# Substitutions in a minibinder for a Type 11 methyltransferase

The target is a Type 11 methyltransferase.

Target sequence: MMKALLLRMFGRPQGALGRLGGHIMARTNAELGVWTSGVLELAPTDRVLEIGFGPGVIVAHMSKLVPAGRVSGIDASPVMVEQARVRNSAAIRSGRVELKQGVAASLPFDDGAFDKVLAINSMQVWPDAMAGLREIRRVMKPGARIALGFTPYSGRSKAGLSETLAAAAFTDARTVDHAAKGFCVLATKPQDG

Starting binder: MSNREKAIELFFEFLTAIKNGDQDAVEKYGDEIYDLVEEVASEEGQEAADALYDELAEILWKQ

Predicted structure:
Amino acid sequence: MMKALLLRMFGRPQGALGRLGGHIMARTNAELGVWTSGVLELAPTDRVLEIGFGPGVIVAHMSKLVPAGRVSGIDASPVMVEQARVRNSAAIRSGRVELKQGVAASLPFDDGAFDKVLAINSMQVWPDAMAGLREIRRVMKPGARIALGFTPYSGRSKAGLSETLAAAAFTDARTVDHAAKGFCVLATKPQDG
Amino acid sequence: MSNREKAIELFFEFLTAIKNGDQDAVEKYGDEIYDLVEEVASEEGQEAADALYDELAEILWKQ
């Protein structure tokens, strides 16, 4: 409970306090993101999208897991995009990583581009969660999987998440718990649509 | 004392300030810690700064 309050204080960007909190949260989010990428069961050839990639720690991790694939990412913060590009510079030069500034509700990718989609502590900050989910579904291949991860300090509960995903035309939505670091919700884009 | 050691010591003061509701101290220590970690990044590279943020996060979550 006190940790959740501290995270809410850190999550509001304000000077160096906001920057410090953002970096600490990014390291905490990275542990959940590494676990969530395991839940997604990435194949070496997968094309993977991360939404809200922050300083690019999870992007870097996933790029090592898909050596014959590609990791793309979207983040609304130009500061985060720059930091993530520095962190992933070699993978970007080799064509394995692609990082863009943007928002979930308007993804600069073609229909059916991605095998897997991951977002950690991201959906709760989108202005329109349904518009974001519809765009994500558009860029996913039929049968592709999405995982939405939430730390316990995000303030997000499991309540209503499966219903929200079903309303966005995902199937088989289910939660998967991490023992200490939060949970993710896993769902599938239908094969026929 | 190294910048890493200074940042860790100040982080305990920062957490104490948060517990006490001392917002002026929270902002002051937060700025100082951020600057110290950025100096670690400049002098020792980003991997060292990331490791320091990992240490700070571990301290925070053990409170």
């Amino acid at each position: 409970m006190m940790k959740a309050l501290l995270l809410r204080m850190f999550g509001r960007p304000q000077g160096a306090l906001g920057r410090l909190g953002g970096h600490i949260m990014a390291r905490t989010n990275a542990e959940l993101g590494v676990w969530t990428s395991g839940v997604l069961e990435l194949a070496p050839t997968d094309r993977v999208l991360e939404i809200g990639f922050g300083p690019g720690v999870i992007v870097a991790h996933m790029s090592k897991l898909v050596p014959a694939g590609r990791v793309s990412g979207i983040d609304a913060s130009p500061v985060m995009v720059e930091q993530a590009r520095v962190r992933n510079s070699a993978a970007i030069r080799s064509g394995r990583v692609e990082l863009k500034q943007g928002v979930a509700a308007s993804l600069p990718f073609d229909d059916g581009a991605f095998d897997k989609v991951l977002a950690i502590n991201s959906m709760q900050v989108w202005p329109d969660a349904m518009a974001g989910l519809r765009e994500i579904r558009r860029v996913m291949k039929p049968g592709a999987r999405i995982a939405l991860g939430f730390t316990p300090y995000s303030g997000r509960s499991k309540a209503g998440l499966s219903e929200t995903l079903a309303a966005a035309a995902f199937t088989d939505a289910r939660t998967v718990d991490h023992a200490a670091k939060g949970f993710c919700v896993l769902a599938t884009k239908p094969q026929d649509g | 004392m190294s910048n890493r050691e200074k940042a860790i010591e100040l982080f305990f003061e920062f957490l104490t300030a948060i517990k006490n509701g001392d917002q002026d101290a929270v902002e002051k220590y937060g700025d100082e810690i951020y600057d110290l970690v950025e100096e670690v990044a400049s002098e020792e590279g980003q991997e060292a700064a990331d490791a320091l943020y990992d240490e700070l996060a571990e301290i925070l979550w053990k409170q």

All structures and binding effects described here are computed predictions, and none has been measured.

## Y53H

Problem: Can histidine replace binder Tyr53 in helix 3?

Solution: The predicted effect is strongly negative, so the starting design remains the running best. Tyr53 lies against target His23 and Arg27, whereas the candidate cannot be placed reliably on the target. The smaller, more polar ring probably covers this patch poorly.

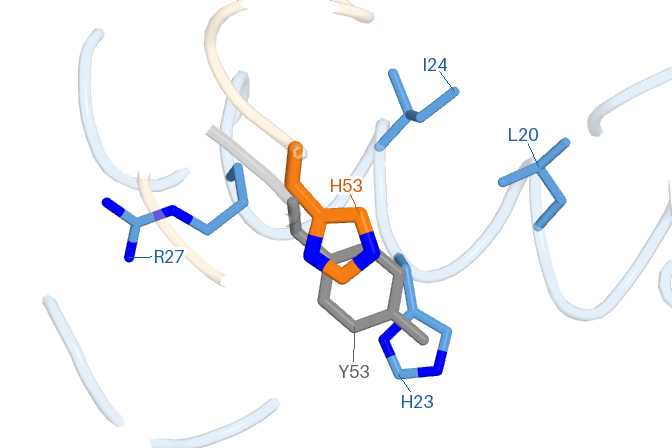
Y53H, with the old side chain gray, the new one orange and target Leu20, His23, Ile24 and Arg27 blue. Only one of the repeated predictions is pictured each time, with dashes for its possible hydrogen bonds; the discussion ignores those that don't recur across predictions.

## F14H+L60Y

Problem: What happens when binder Phe14 becomes histidine and Leu60 becomes tyrosine?

Solution: The pair is predicted to be tolerated but is not kept. Phe14 nestles against target Phe10, Leu17 and Leu20, while histidine only grazes Met9, Phe10 and Leu20. Position 60 moves from target Leu6 to Met9. The binder also shifts, obscuring each substitution's role.

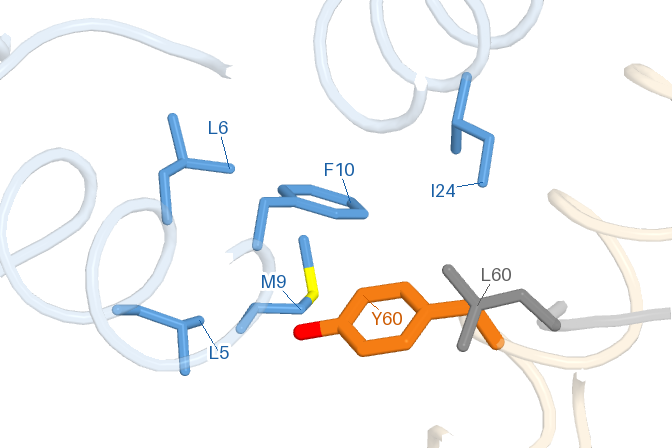
L60Y near target Leu5, Leu6, Met9, Phe10 and Ile24.

## D50E

Problem: Does a longer acid matter at binder Asp50 in helix 3?

Solution: The predicted effect is neutral, and aspartate stays. Glutamate preserves the salt bridge to target Arg27 but loses the packing there. Elsewhere, binder Lys19 gains contact with target Leu5, while binder Asp54 nears the like-charged target Glu31. These changes may cancel.

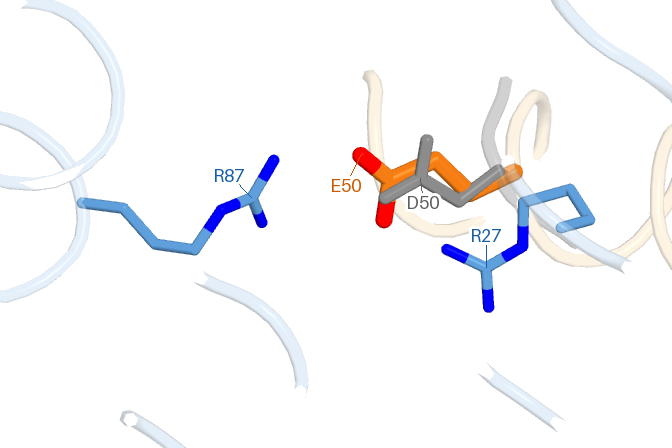
D50E beside target Arg27 and Arg87.

## I33E

Problem: How does glutamate fare in place of binder Ile33 in helix 2?

Solution: It scores about level with the running best and is not adopted. Both side chains rest on target Leu20, suggesting that glutamate's methylene groups supply enough nonpolar contact.

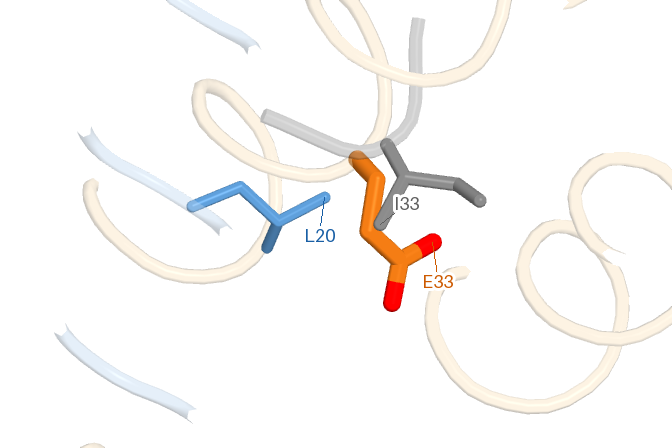
I33E beside target Leu20.

## G30A+Q46F

Problem: What follows from alanine at binder Gly30 and phenylalanine at Gln46?

Solution: The pair is predicted to be advantageous and joins the running best. In helix 2, Gly30 only brushes target Ala16 and Leu20, while alanine settles against Ala16. In helix 3, Gln46 scarcely reaches target Arg87, while phenylalanine covers Val86 and Arg87. Binder Tyr34 also gains a hydrogen bond to target Gln83. Added nonpolar packing plausibly helps, though neither substitution can be credited alone.

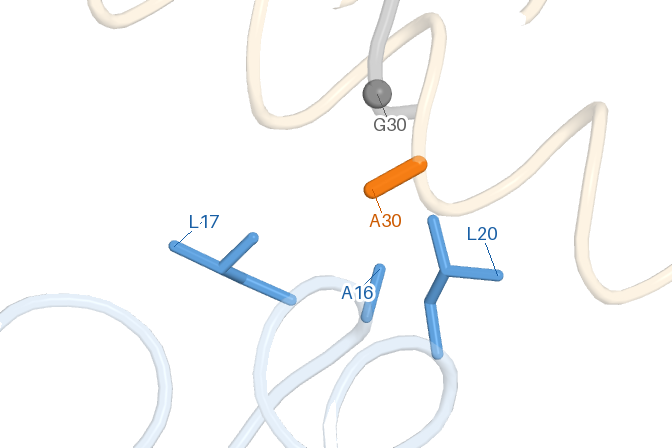
G30A facing target Ala16, Leu17 and Leu20.

## F14H+Y53H

Problem: Can histidines stand in for both binder Phe14 and Tyr53?

Solution: The calculation strongly disfavors this candidate, which is dropped. The original rings contact target Phe10, Leu17 and Leu20, and His23 and Arg27, respectively; without them, no dependable binding arrangement emerges. Y53H was similarly damaging alone and may account for the result.

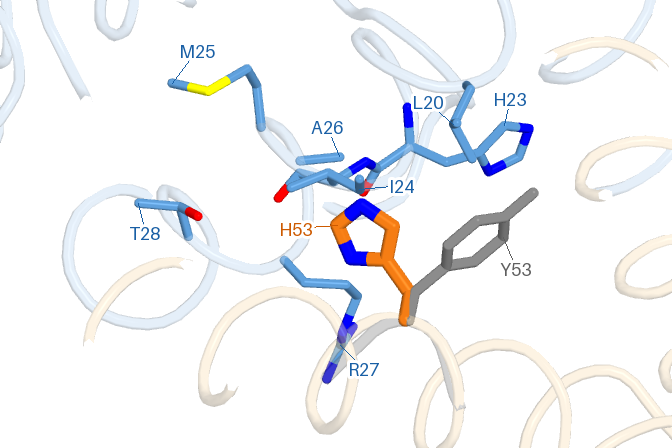
Y53H, laid onto the earlier design's pose, near target Leu20, His23, Ile24 and Arg27.

## Q23M

Problem: What does methionine do at binder Gln23 in helix 2?

Solution: Predicted binding hardly changes, so glutamine stays. Methionine reaches target Met9, where glutamine has no lasting partner, but this nonpolar contact apparently adds little.

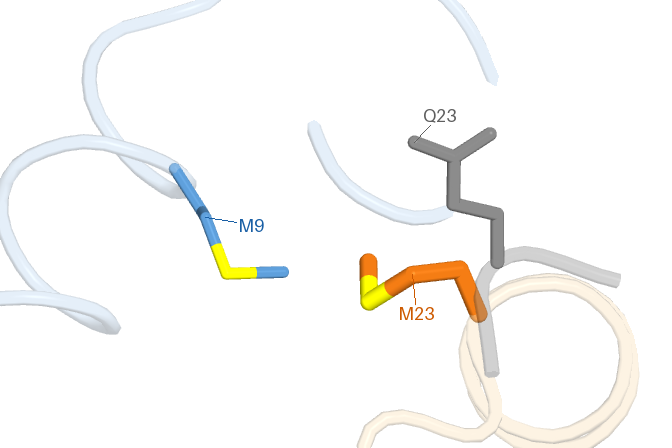
Q23M beside target Met9.

## D31E

Problem: Is glutamate interchangeable with binder Asp31 in helix 2?

Solution: The substitution is predicted to be tolerated, though it is not carried forward. Contact with target Ala16 persists while the salt bridge to target Arg19 disappears, suggesting that this bridge is dispensable.

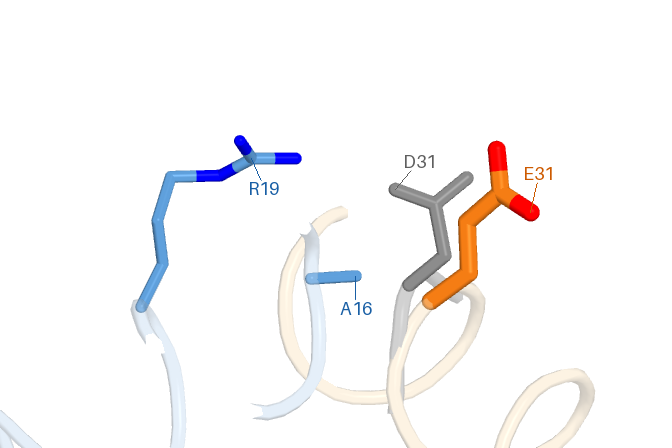
D31E beside target Ala16 and Arg19.

## A41R

Problem: What if binder Ala41 in helix 2 becomes arginine?

Solution: The predicted effect is positive, and Arg41 enters the running best. Alanine makes no consistent target contact, and arginine merely skims target Val86. So faint a contact does not explain the gain.

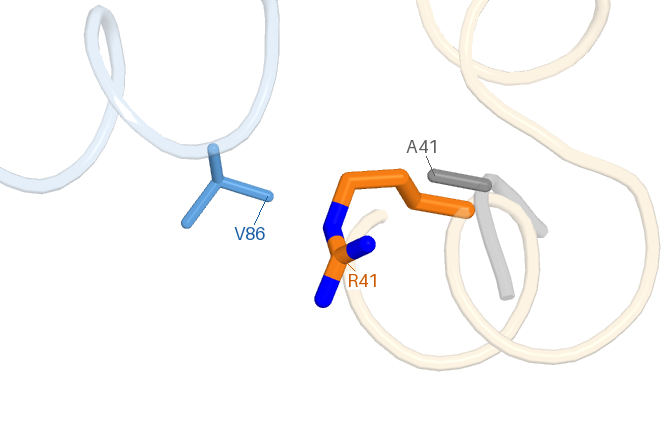
A41R near target Val86.

## K62A

Problem: Does trimming binder Lys62 in helix 3 to alanine matter?

Solution: The calculation is indifferent, and lysine stays. Neither residue engages the target steadily, which fits a position outside the interface.

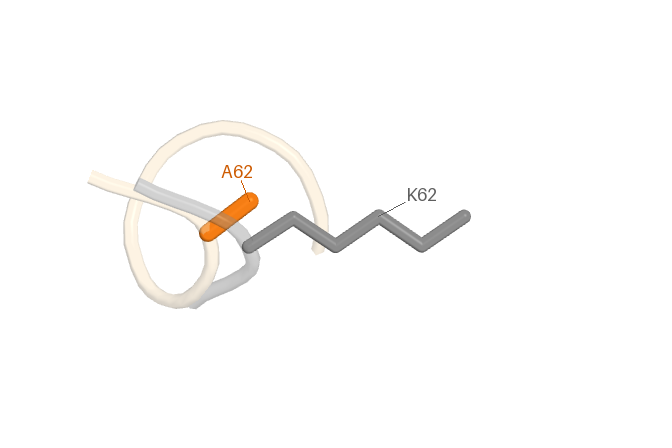
K62A, with no target residue close enough to draw.

## D24K+D31E

Problem: How does the binder respond to lysine at Asp24 with glutamate at Asp31?

Solution: The candidate scores about even with the running best and is set aside. Position 24 has no regular target partner with either charge. Position 31 again keeps target Ala16 and loses the Arg19 salt bridge. Binder Tyr34 also loses its hydrogen bond to target Gln83, so neither polar link seems essential.

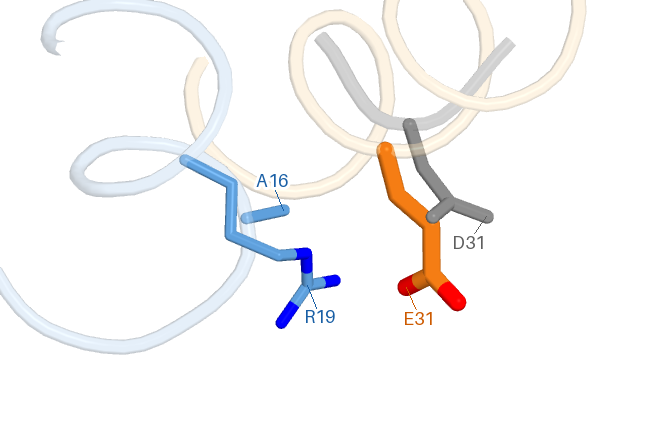
D31E near target Ala16 and Arg19.

## I18V

Problem: What comes of shortening binder Ile18 in helix 1 to valine?

Solution: The predicted effect is neutral, so isoleucine remains. Ile18 leans on target Leu5, while valine meets Met2, Leu5, Leu6 and Met9. Touching more residues need not improve predicted binding.

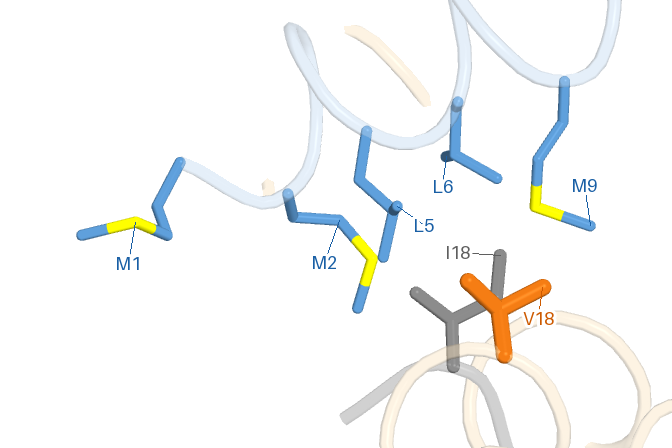
I18V among target Met2, Leu5, Leu6 and Met9.

## A57Q

Problem: How does glutamine fare at binder Ala57 in helix 3?

Solution: It scores below the running best and is discarded. Alanine lightly touches target Ile24 and Thr28. Glutamine presses against both and Arg27, hydrogen bonding to Thr28 and the Ile24 backbone. However, binder Trp61 loses its own hydrogen bond to target Thr28. That loss, or the cost of burying an amide, may outweigh the new bonds.

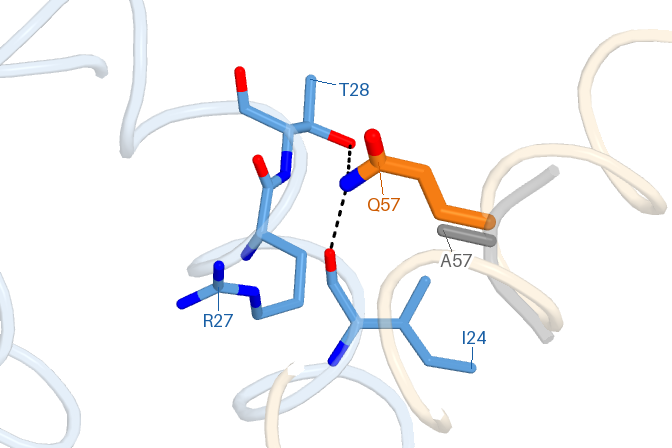
A57Q facing target Ile24, Arg27 and Thr28.

## I18V+L60F

Problem: What happens when valine at binder Ile18 accompanies phenylalanine at Leu60?

Solution: The pair is predicted to be highly damaging and is not kept. Position 18 stays on target Leu5, while position 60 goes from target Leu5 and Met9 to Met2, Leu5, Leu6 and Ile24. Binder Tyr53, Ala57 and Gln63 gain contacts, but Asp50 loses its packing and salt bridge with target Arg27, and Tyr34 its bond to target Gln83.

Since I18V alone is neutral, L60F or the combination is the likely cause, perhaps by reseating helix 3. Bulk alone is an insufficient explanation, because tyrosine here was tolerated alongside F14H.

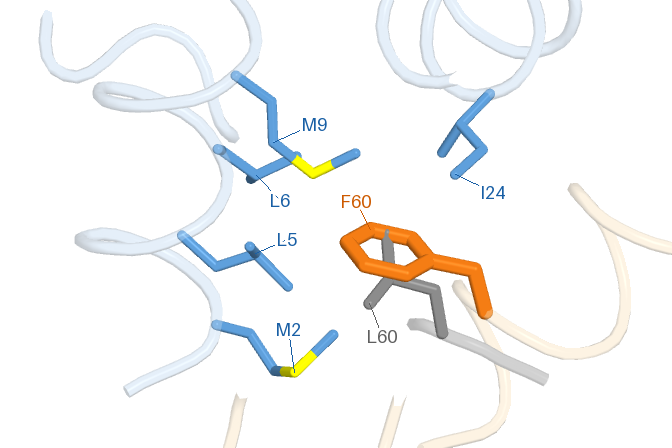
L60F among target Met2, Leu5, Leu6, Met9 and Ile24.

## F46Y

Problem: Does adding a hydroxyl to binder Phe46 make a difference?

Solution: The predicted effect is negative, and phenylalanine stays. Tyrosine holds on to target Arg87 but loses Val86, suggesting that a wholly nonpolar ring suits this patch better.

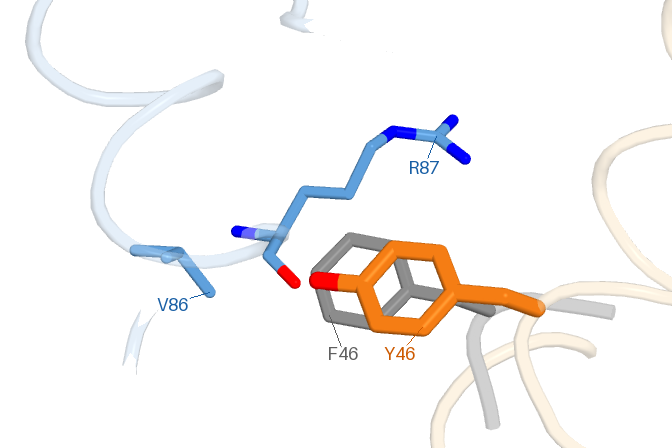
F46Y beside target Val86 and Arg87.

## A30F

Problem: What does phenylalanine do in place of binder Ala30?

Solution: It scores far below the running best and is dropped. The ring extends alanine's contact with target Ala16 to Leu17 and Leu20, while binder Tyr53 gains target Leu20 and binder Trp61 gains target Leu7. The added contacts do not explain the decline, though a large ring may crowd closely spaced helices.

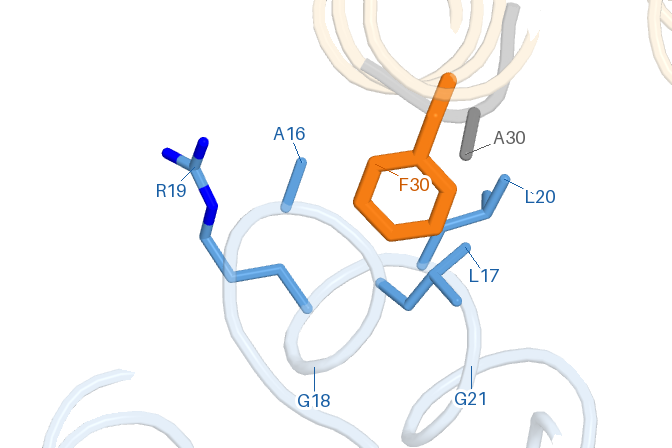
A30F facing target Ala16, Leu17 and Leu20.

## F11I

Problem: What if binder Phe11 in helix 1 becomes isoleucine?

Solution: The calculation favors this candidate, which becomes the running best. Phe11 touches target Ile24, whereas isoleucine has no persistent target contact. Meanwhile, binder Leu15 and Ile18 reach target Met2, and binder Ala57 settles on target Ile24. The benefit may be indirect, with the smaller residue letting other side chains fit more closely.

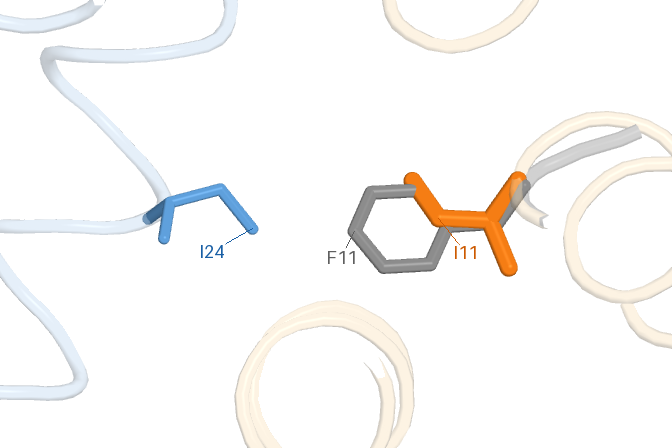
F11I near target Ile24.

## G30A+Q46F+A41R+F11I

The best design overall carries these substitutions and scores far above the start, with a confidently predicted interface.

Final binder: MSNREKAIELIFEFLTAIKNGDQDAVEKYADEIYDLVEEVRSEEGFEAADALYDELAEILWKQ

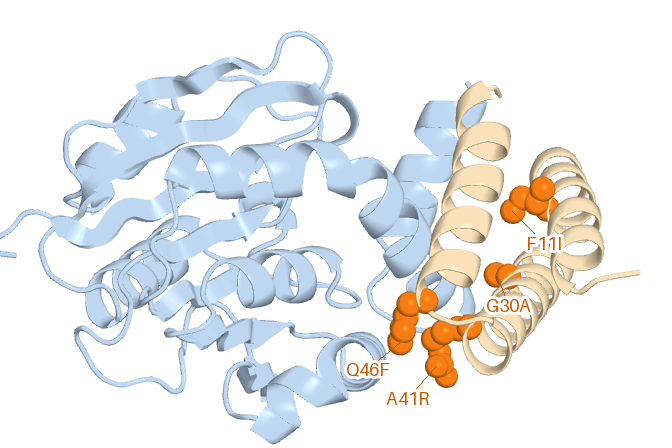
The final complex, with the target pale blue, the binder pale orange and side chains changed from the start as orange spheres.

## What this target wants from a binder

The predictions favor a largely nonpolar binding face. Binder Phe14 covers target Phe10, Leu17 and Leu20, while binder Leu15 and Ile18 meet the region around target Met2. Binder Leu60 and Trp61 lie against target Leu6, Phe10 and Ile24, with the tryptophan hydrogen bonding to target Thr28. Around target Arg27, the favored design has tyrosine at binder position 53 and salt-bridging acids at 50 and 54.

Elsewhere on the binder, the calculation prefers small alanines at 30 and 57, phenylalanine at 46 and, for less direct reasons, isoleucine at 11 and arginine at 41. Positions 23, 24, 31, 33 and 62 tolerate the substitutions tried. The predictions argue against histidine at 53, phenylalanine at 30, glutamine at 57, tyrosine at 46 and I18V+L60F, even though several of these add contacts.